Biochemist: The target is a plasmid stabilization protein from Methylomonas: MVIWTPRARTDLKAIHDYIAQDSPLTAKRIIRELIQKTDSLLVSPYLGKKVPEFEQQELREIGVHSWRIIYQIKFNQAYVVTVVHKRRDFKNSDLSIDQ

The starting nanobody, numbered sequentially along its chain, is: EVQLLESGGGEVQPGGSLRLSCAASGFTFSSATMSWYRQAPGKQREWVSTILSDGSTYYAESVKGRFTISRDNAKNTLYLQMSSLRAEDTAVYYCAALWWWIDFDNFNIDLNAIYWGQGTLVTVKP

Predicted structure:
């Protein structure tokens, strides 16, 4: 199971709304592509590379276009913690690890 | 109505080969994540292989190098080429399809149902 946390869903909405200012169809397509790429995590949750910024959190990432899908493995399931742009620096306070 | 129909199962000797097919209808096949699962008698259903809509493939360690998953989107058909078959590969093989539903008004993201075929039996003789 891949679980989209409240923070990750908020991130998807922000991404959608930004793109939709120029193209509502492109916005929906990008959101569907982000979600669909996480299907690989249903069968290979350790597929993503470790996130170097947070070694002790067991966070992993997969890339889709200019986005990083950041996830954590809990109970052998992938929890998508946040979706960030490749150029965005993020910190522990940006994570919804205990939610 | 979503339908998945497996075929190509049968009896083979150890080291033999089989090609399974899964004919799909009732959904947009090219947009779905497609998988093979198997269930040996008295055991839980286990994952075998997955192919994403972008063509990326994934395999359970027990079948890597022996099985090849593929899809033909023009024919709405999923395949599993099985080689170097072993007794432990004896099972009913199931085709599975899944895709996500998203509500763009509320950004609710639900895994839509996982749809299952009826299965095809593969028997590798001792």
């Amino acid at each position: 199971m891949v679980i989209w946390t409240p923070r990750a869903r908020t991130d998807l909405k922000a991404i959608h709304d930004y793109i939709a200012q120029d193209s509502p169809l492109t916005a929906k397509r990008i959101i569907r592509e982000l979600i669909q790429k996480t299907d690989s995590l249903l069968v290979s949750p350790y597929l993503g590379k470790k996130v170097p910024e947070f070694e002790q959190q067991e966070l992993r990432e997969i890339g889709v276009h200019s986005w990083r899908i950041i996830y954590q493995i809990k109970f052998n399931q992938a929890y998508v913690v946040t979706v960030v742009h490749k150029r965005r620096d993020f910190k522990n306070s940006d994570l919804s690890i205990d939610q | 109505e979503v339908q998945l129909l497996e075929s190509g199962g049968g009896e083979v000797q150890p080291g033999g080969s089989l090609r399974l097919s899964c004919a799909a209808s009732g959904f947009t096949f090219s947009s779905a994540t497609m998988s093979w699962y198997r269930q040996a008698p008295g055991k839980q259903r286990e994952w075998v292989s997955t192919i994403l809509s972008d063509g990326s493939t994934y395999y359970a360690e027990s079948v890597k190098g022996r099985f090849t998953i593929s899809r033909d989107n023009a024919k709405n058909t999923l395949y599993l080429q099985m080689s170097s078959l072993r007794a432990e590969d004896t099972a009913v093989y199931y085709c599975a399809a899944l895709w996500w539903w998203i509500d763009f008004d509320n950004f609710n993201i639900d895994l839509n149902a996982i749809y299952w075929g009826q299965g095809t039996l593969v028997t590798v003789k001792p």

Structural biologist: Every structure and binding outcome here is predicted rather than measured.

Biochemist: What do the binder swaps T50F/W100V do?

Structural biologist: The candidate ranks lower than the start. Originally, T50 in CDR2 touches target V43, while W100 in CDR3 rests against target V2, I35 and D39, hydrogen bonding to the last. The altered binder cannot be placed reliably, so its contacts offer no explanation.

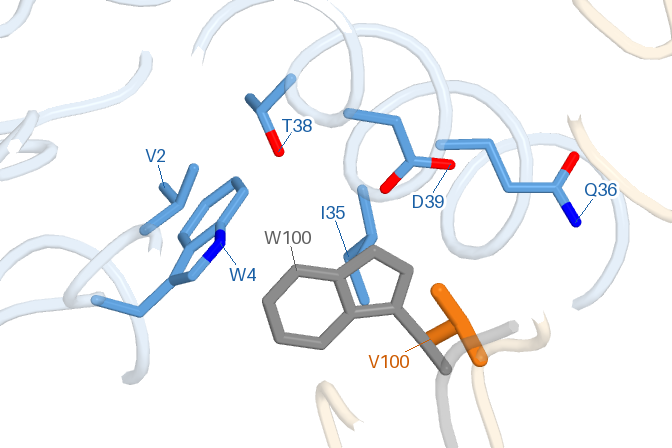
W100V beside target V2, I35 and D39, with the old side chain gray, the new one orange and target residues blue. These views use one predicted model apiece and draw its polar contacts as dashes; the text follows the consensus of the predictions, so the two can differ.

Biochemist: And S31R/W100H?

Structural biologist: It ranks higher and becomes the best design so far. The smaller H100 gives up target V2 but keeps I35 and the D39 hydrogen bond. In CDR1, R31 retains the backbone bond to target Q36 and adds contact with R32, despite their like charges. Either swap could be responsible.

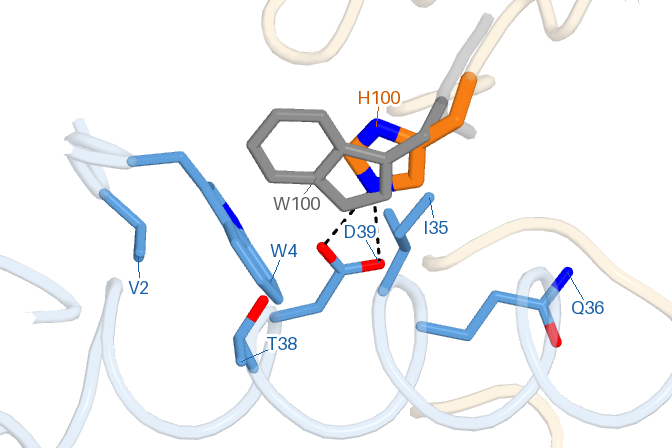
W100H near target V2, I35 and D39.

Biochemist: What about N108D/I109L in CDR3?

Structural biologist: This is expected to be a much stronger binder, and both swaps carry forward. Position 108 has no stable contact either way. Residue 109 leaves target I35 to lie against R9 and form a backbone hydrogen bond with it, while binder N112 bonds to the backbone of target V2. The loop may be better seated, although binder D54 loses its salt bridge to target K37.

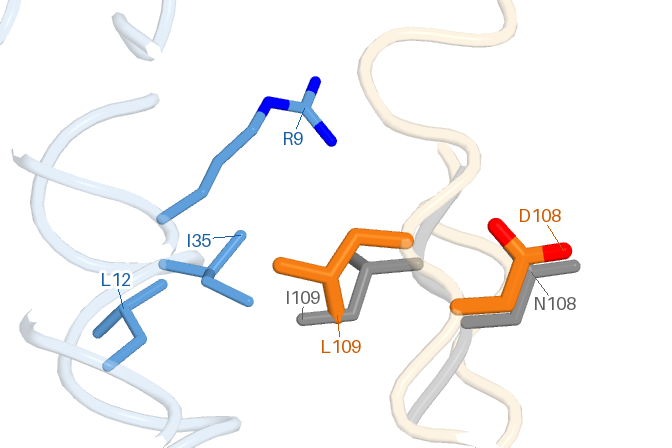
N108D/I109L with target R9, L12 and I35.

Biochemist: How does T50K/Y58L in CDR2 compare?

Structural biologist: It ranks about the same and is not kept. Position 50 trades a glancing contact with target V43 for one with L42, and position 58 goes from grazing target S40 to resting on V43. That nonpolar contact may offset lost hydrogen bonds to target Q36 and D39.

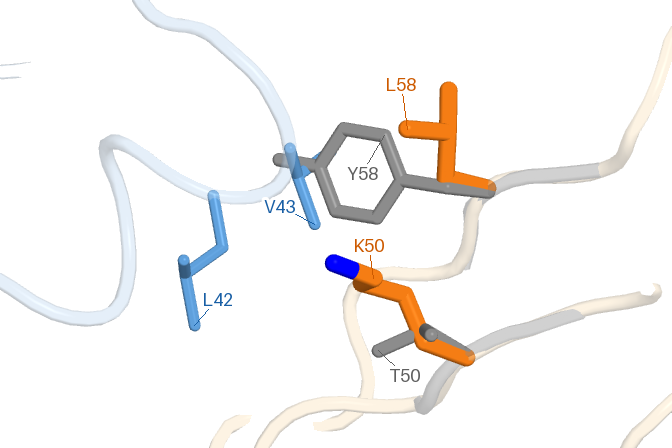
T50K/Y58L near target L42 and V43, with the old binder overlaid on the new pose.

Biochemist: And S53R/L109I?

Structural biologist: That ranks far lower. In CDR2, R53 turns a faint contact with target Q36 into a hydrogen bond. I109 reaches target W4 and I35 but loses the backbone bond to R9, while binder L111 loses those same W4 and I35 contacts. Isoleucine may be displacing its neighbor.

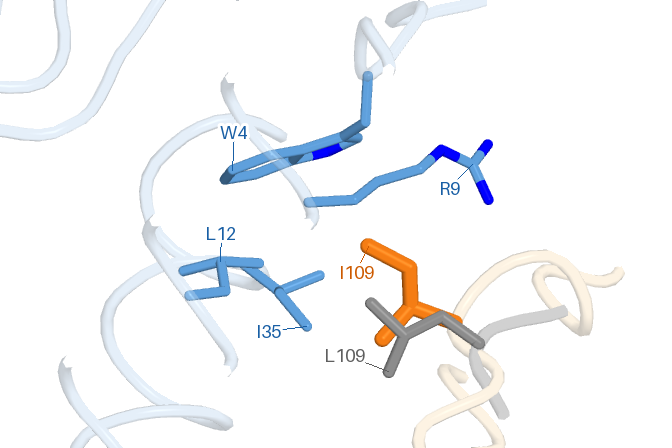
L109I among target W4, R9, L12 and I35.

Biochemist: What happens with L98Y/F107E in CDR3?

Structural biologist: A much weaker binder is expected. Position 98 moves from target D39 to L42. F107 lies against target L12, K13, H16 and I31, whereas glutamate finds no lasting contact. A charged group is probably a poor substitute for a ring on this largely nonpolar surface.

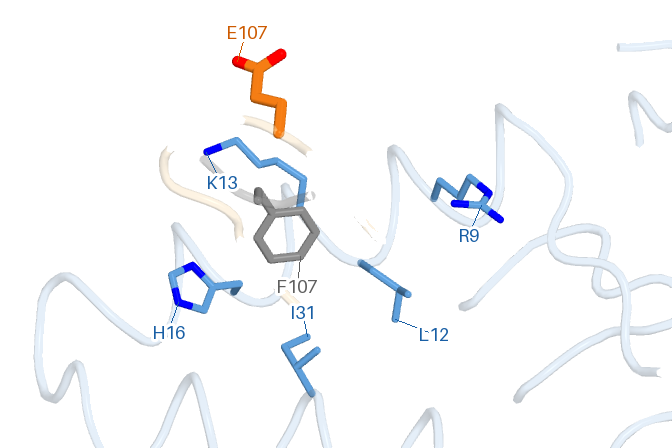
F107E with target L12, K13, H16 and I31.

Biochemist: And R31T/H100W?

Structural biologist: It ranks far below the best design so far. T31 loses arginine's contacts with target R32 and Q36. Tryptophan spreads across target R32, I35 and Q36 but lacks histidine's bond to D39, suggesting that broader coverage cannot replace a well-placed hydrogen bond.

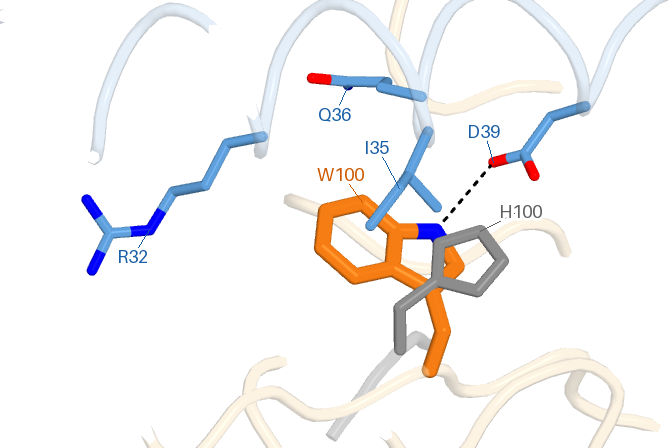
H100W beside target R32, I35, Q36 and D39.

Biochemist: How about H100R/F107Y?

Structural biologist: This candidate also ranks far lower. R100 keeps target I35 and replaces the D39 hydrogen bond with a salt bridge. Y107 keeps target L12, K13 and H16 but loses I31. Its hydroxyl may shift the ring, though the longer arginine could also be costly.

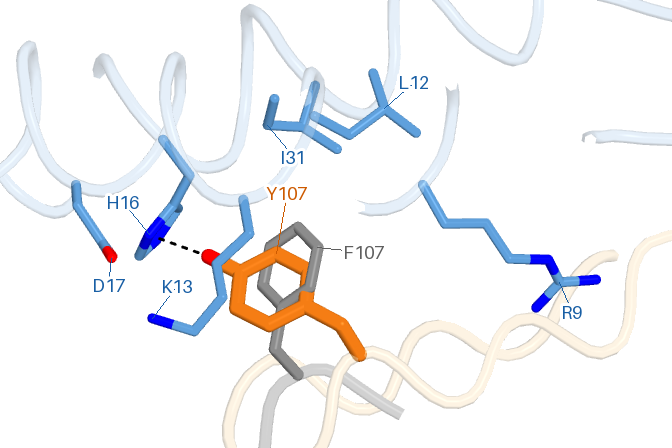
F107Y near target L12, K13, H16 and I31.

Biochemist: What does T33S/L109V give?

Structural biologist: It is expected to be a weaker binder. In CDR1, S33 preserves threonine's contact and hydrogen bond with target D39. V109 leaves target R9 for W4, L12 and I35, and binder L111 loses its contacts. Valine, like isoleucine, branches next to the backbone, which may favor a different loop shape.

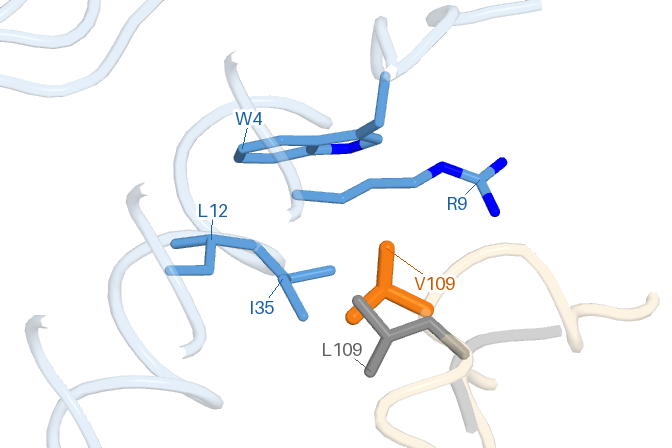
L109V among target W4, R9, L12 and I35.

Biochemist: And R31Y/F104I?

Structural biologist: The pair ranks far lower. Y31 keeps the contacts with target R32 and Q36. In CDR3, F104 spans target H16, K28, I31 and R32, but isoleucine shifts to K13 and H16. Binder F107 also loses target L12, H16 and I31, so the two rings may position each other.

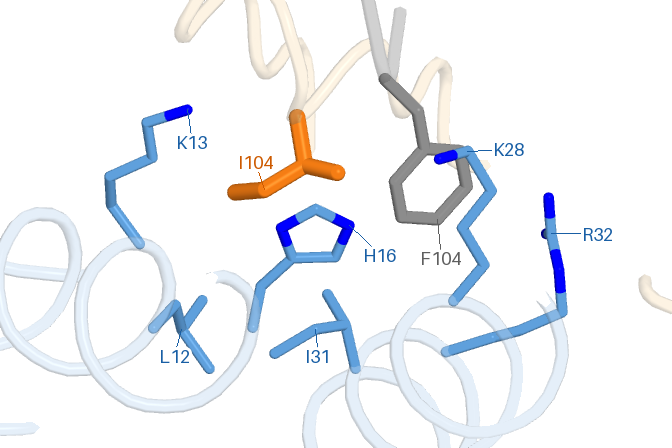
F104I with target K13, H16, K28, I31 and R32.

Biochemist: What about L98R/H100W?

Structural biologist: Predicted binding is much weaker. Where L98 simply touches target D39, arginine forms a salt bridge and reaches L42. But W100 again lacks the D39 hydrogen bond, and binder R31 loses target R32 and Q36. The new charge pair apparently cannot compensate.

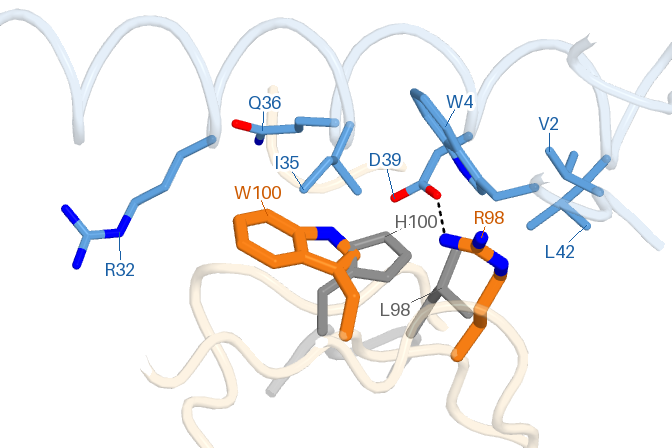
L98R/H100W near target I35, D39 and L42.

Biochemist: How does R31T/F104W fare?

Structural biologist: It ranks lower. T31 keeps the backbone bond to target Q36 but loses R32. W104 meets the same target residues as phenylalanine, while binder I102 loses target I35. The larger ring may disturb the loop, but its effect cannot be separated from that of R31T.

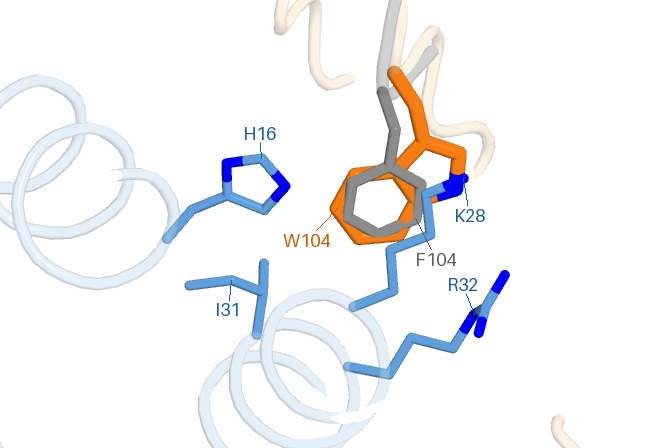
F104W against target H16, K28, I31 and R32.

Biochemist: And T33S/H100W?

Structural biologist: This is expected to be a much weaker binder. S33 still hydrogen bonds to target D39 but no longer nestles against it. W100 trades its D39 bond for contact with target R32 and Q36, so both swaps appear to loosen the hold on that aspartate.

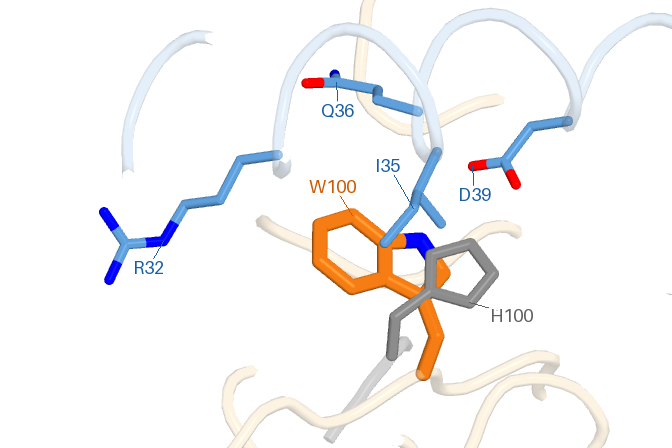
H100W with target R32, I35, Q36 and D39.

Biochemist: What about T33A/H100W?

Structural biologist: It too ranks far lower. A33 touches target D39 but has no hydroxyl to bond with it, and W100 again sits over target R32, I35 and Q36. Neither position now donates a hydrogen bond to the carboxylate, a plausible cost.

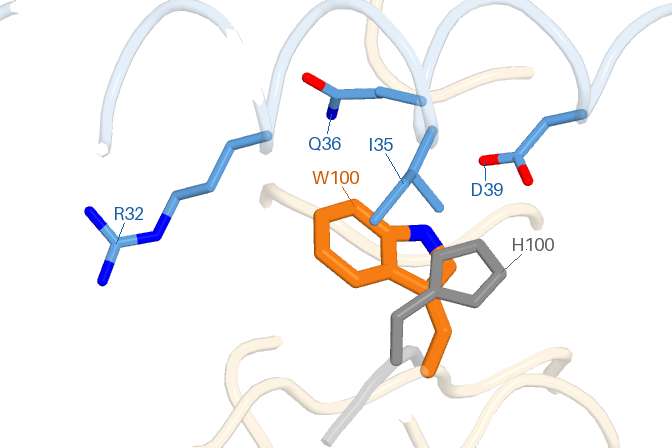
H100W alongside target R32, I35, Q36 and D39.

Biochemist: And F104P/N112V in CDR3?

Structural biologist: Much weaker binding is expected. Of the ring's target partners, proline retains only K28. V112 loses asparagine's contact with target M1 and its bond to the V2 backbone. Binder L109 and L111 also lose interactions, suggesting wider disruption of the loop.

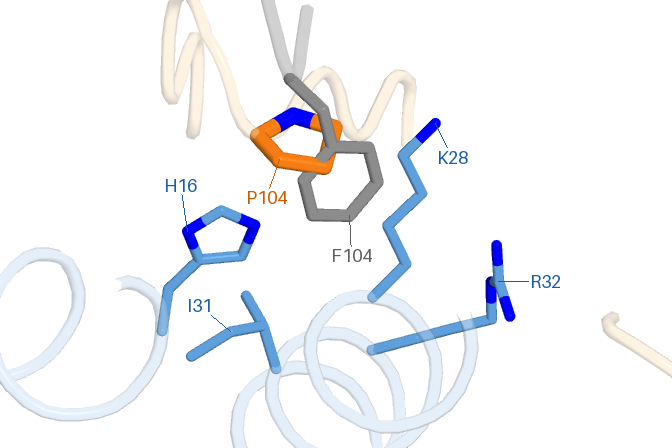
F104P near target H16, K28, I31 and R32.

Biochemist: What does T50L/D110E do?

Structural biologist: It ranks higher, making it the best design so far. Where T50 only grazes target V43, the longer, nonpolar leucine settles against it, and binder D54 regains its salt bridge to target K37. Position 110 in CDR3 has no stable contact either way. The leucine offers a plausible explanation, but neither swap is tested alone.

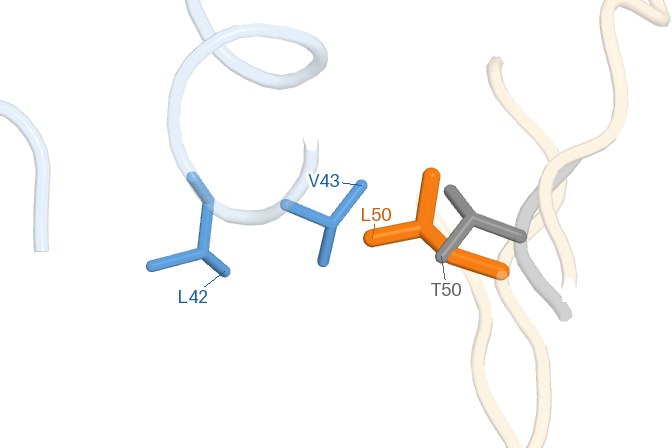
T50L beside target L42 and V43.

Biochemist: How about L98P/F107Y?

Structural biologist: That candidate ranks far lower. P98 keeps target D39 and adds L42. Y107 gains a hydrogen bond to the backbone of target L12 but again loses I31, and binder L109 loses its bond to target R9. Either the hydroxyl or proline's rigidity could be shifting CDR3.

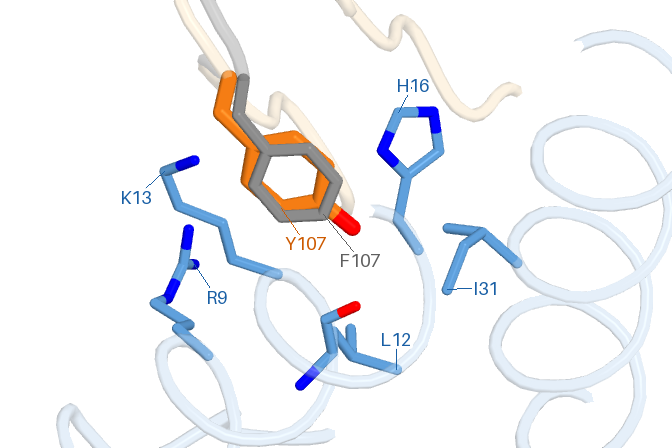
F107Y with target L12, K13, H16 and I31.

Biochemist: And L50V/F107S?

Structural biologist: It is expected to be a far weaker binder. The shorter V50 only brushes target V43, and S107 holds none of phenylalanine's contacts. As with F107E, binder F104 leaves target K28 and R32 for L12 and K13, seemingly filling the vacancy at the expense of its own site.

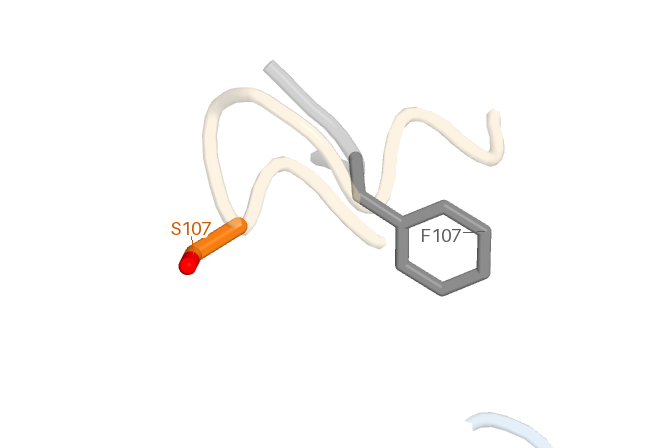
F107S, with the old binder overlaid on the new pose.

Biochemist: What about F107L/L111Y?

Structural biologist: It ranks far lower. L107 keeps phenylalanine's target partners, but Y111, further along CDR3, loses leucine's hold on target W4 and I35. Binder F104 also loses target H16, and binder L109 its bond to target R9. Tyrosine may fit poorly here, though L107 could contribute too.

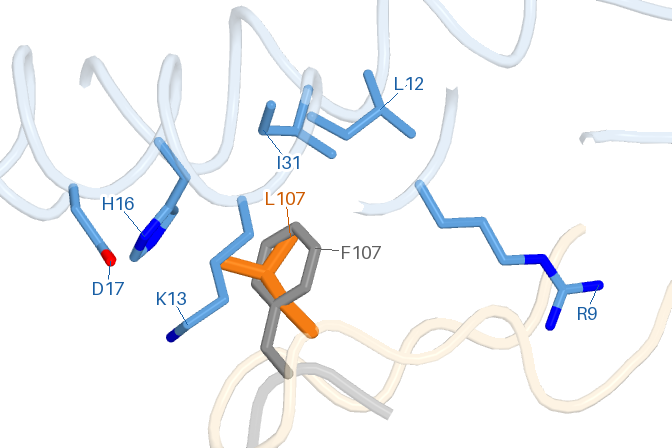
F107L among target L12, K13, H16 and I31.

Biochemist: Which design is best overall?

Structural biologist: The one carrying S31R/T50L/W100H/N108D/I109L/D110E, which ranks far higher than the start and has a confidently predicted interface: EVQLLESGGGEVQPGGSLRLSCAASGFTFSRATMSWYRQAPGKQREWVSLILSDGSTYYAESVKGRFTISRDNAKNTLYLQMSSLRAEDTAVYYCAALWHWIDFDNFDLELNAIYWGQGTLVTVKP

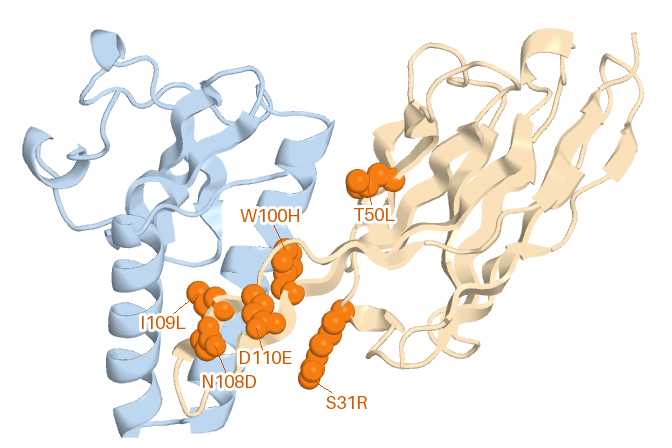
The final complex, with the target pale blue, the binder pale orange and side chains that differ from the start as orange spheres.

Biochemist: So what does this target want from a binder?

Structural biologist: The predictions favor a CDR3 that lays nonpolar side chains along the target's helices: F104 against target H16, K28, I31 and R32, F107 against target L12, K13, H16 and I31, and L111 against target I35 and nearby W4. Leucine at binder 109 goes with a backbone bond to target R9, and asparagine at 112 bonds to the backbone of target V2.

They also favor compact hydrogen bond donors, binder T33 and H100, around target D39. Binder L50 covers target V43, binder D54 pairs with target K37, and binder R31 lies along target R32 while its backbone bonds to Q36.

The predictions disfavor candidates that replace either phenylalanine, exchange H100 for a bulkier residue, or put isoleucine or valine at 109, even when new salt bridges appear. Because the swaps all come in pairs, each preference for a single position remains an inference.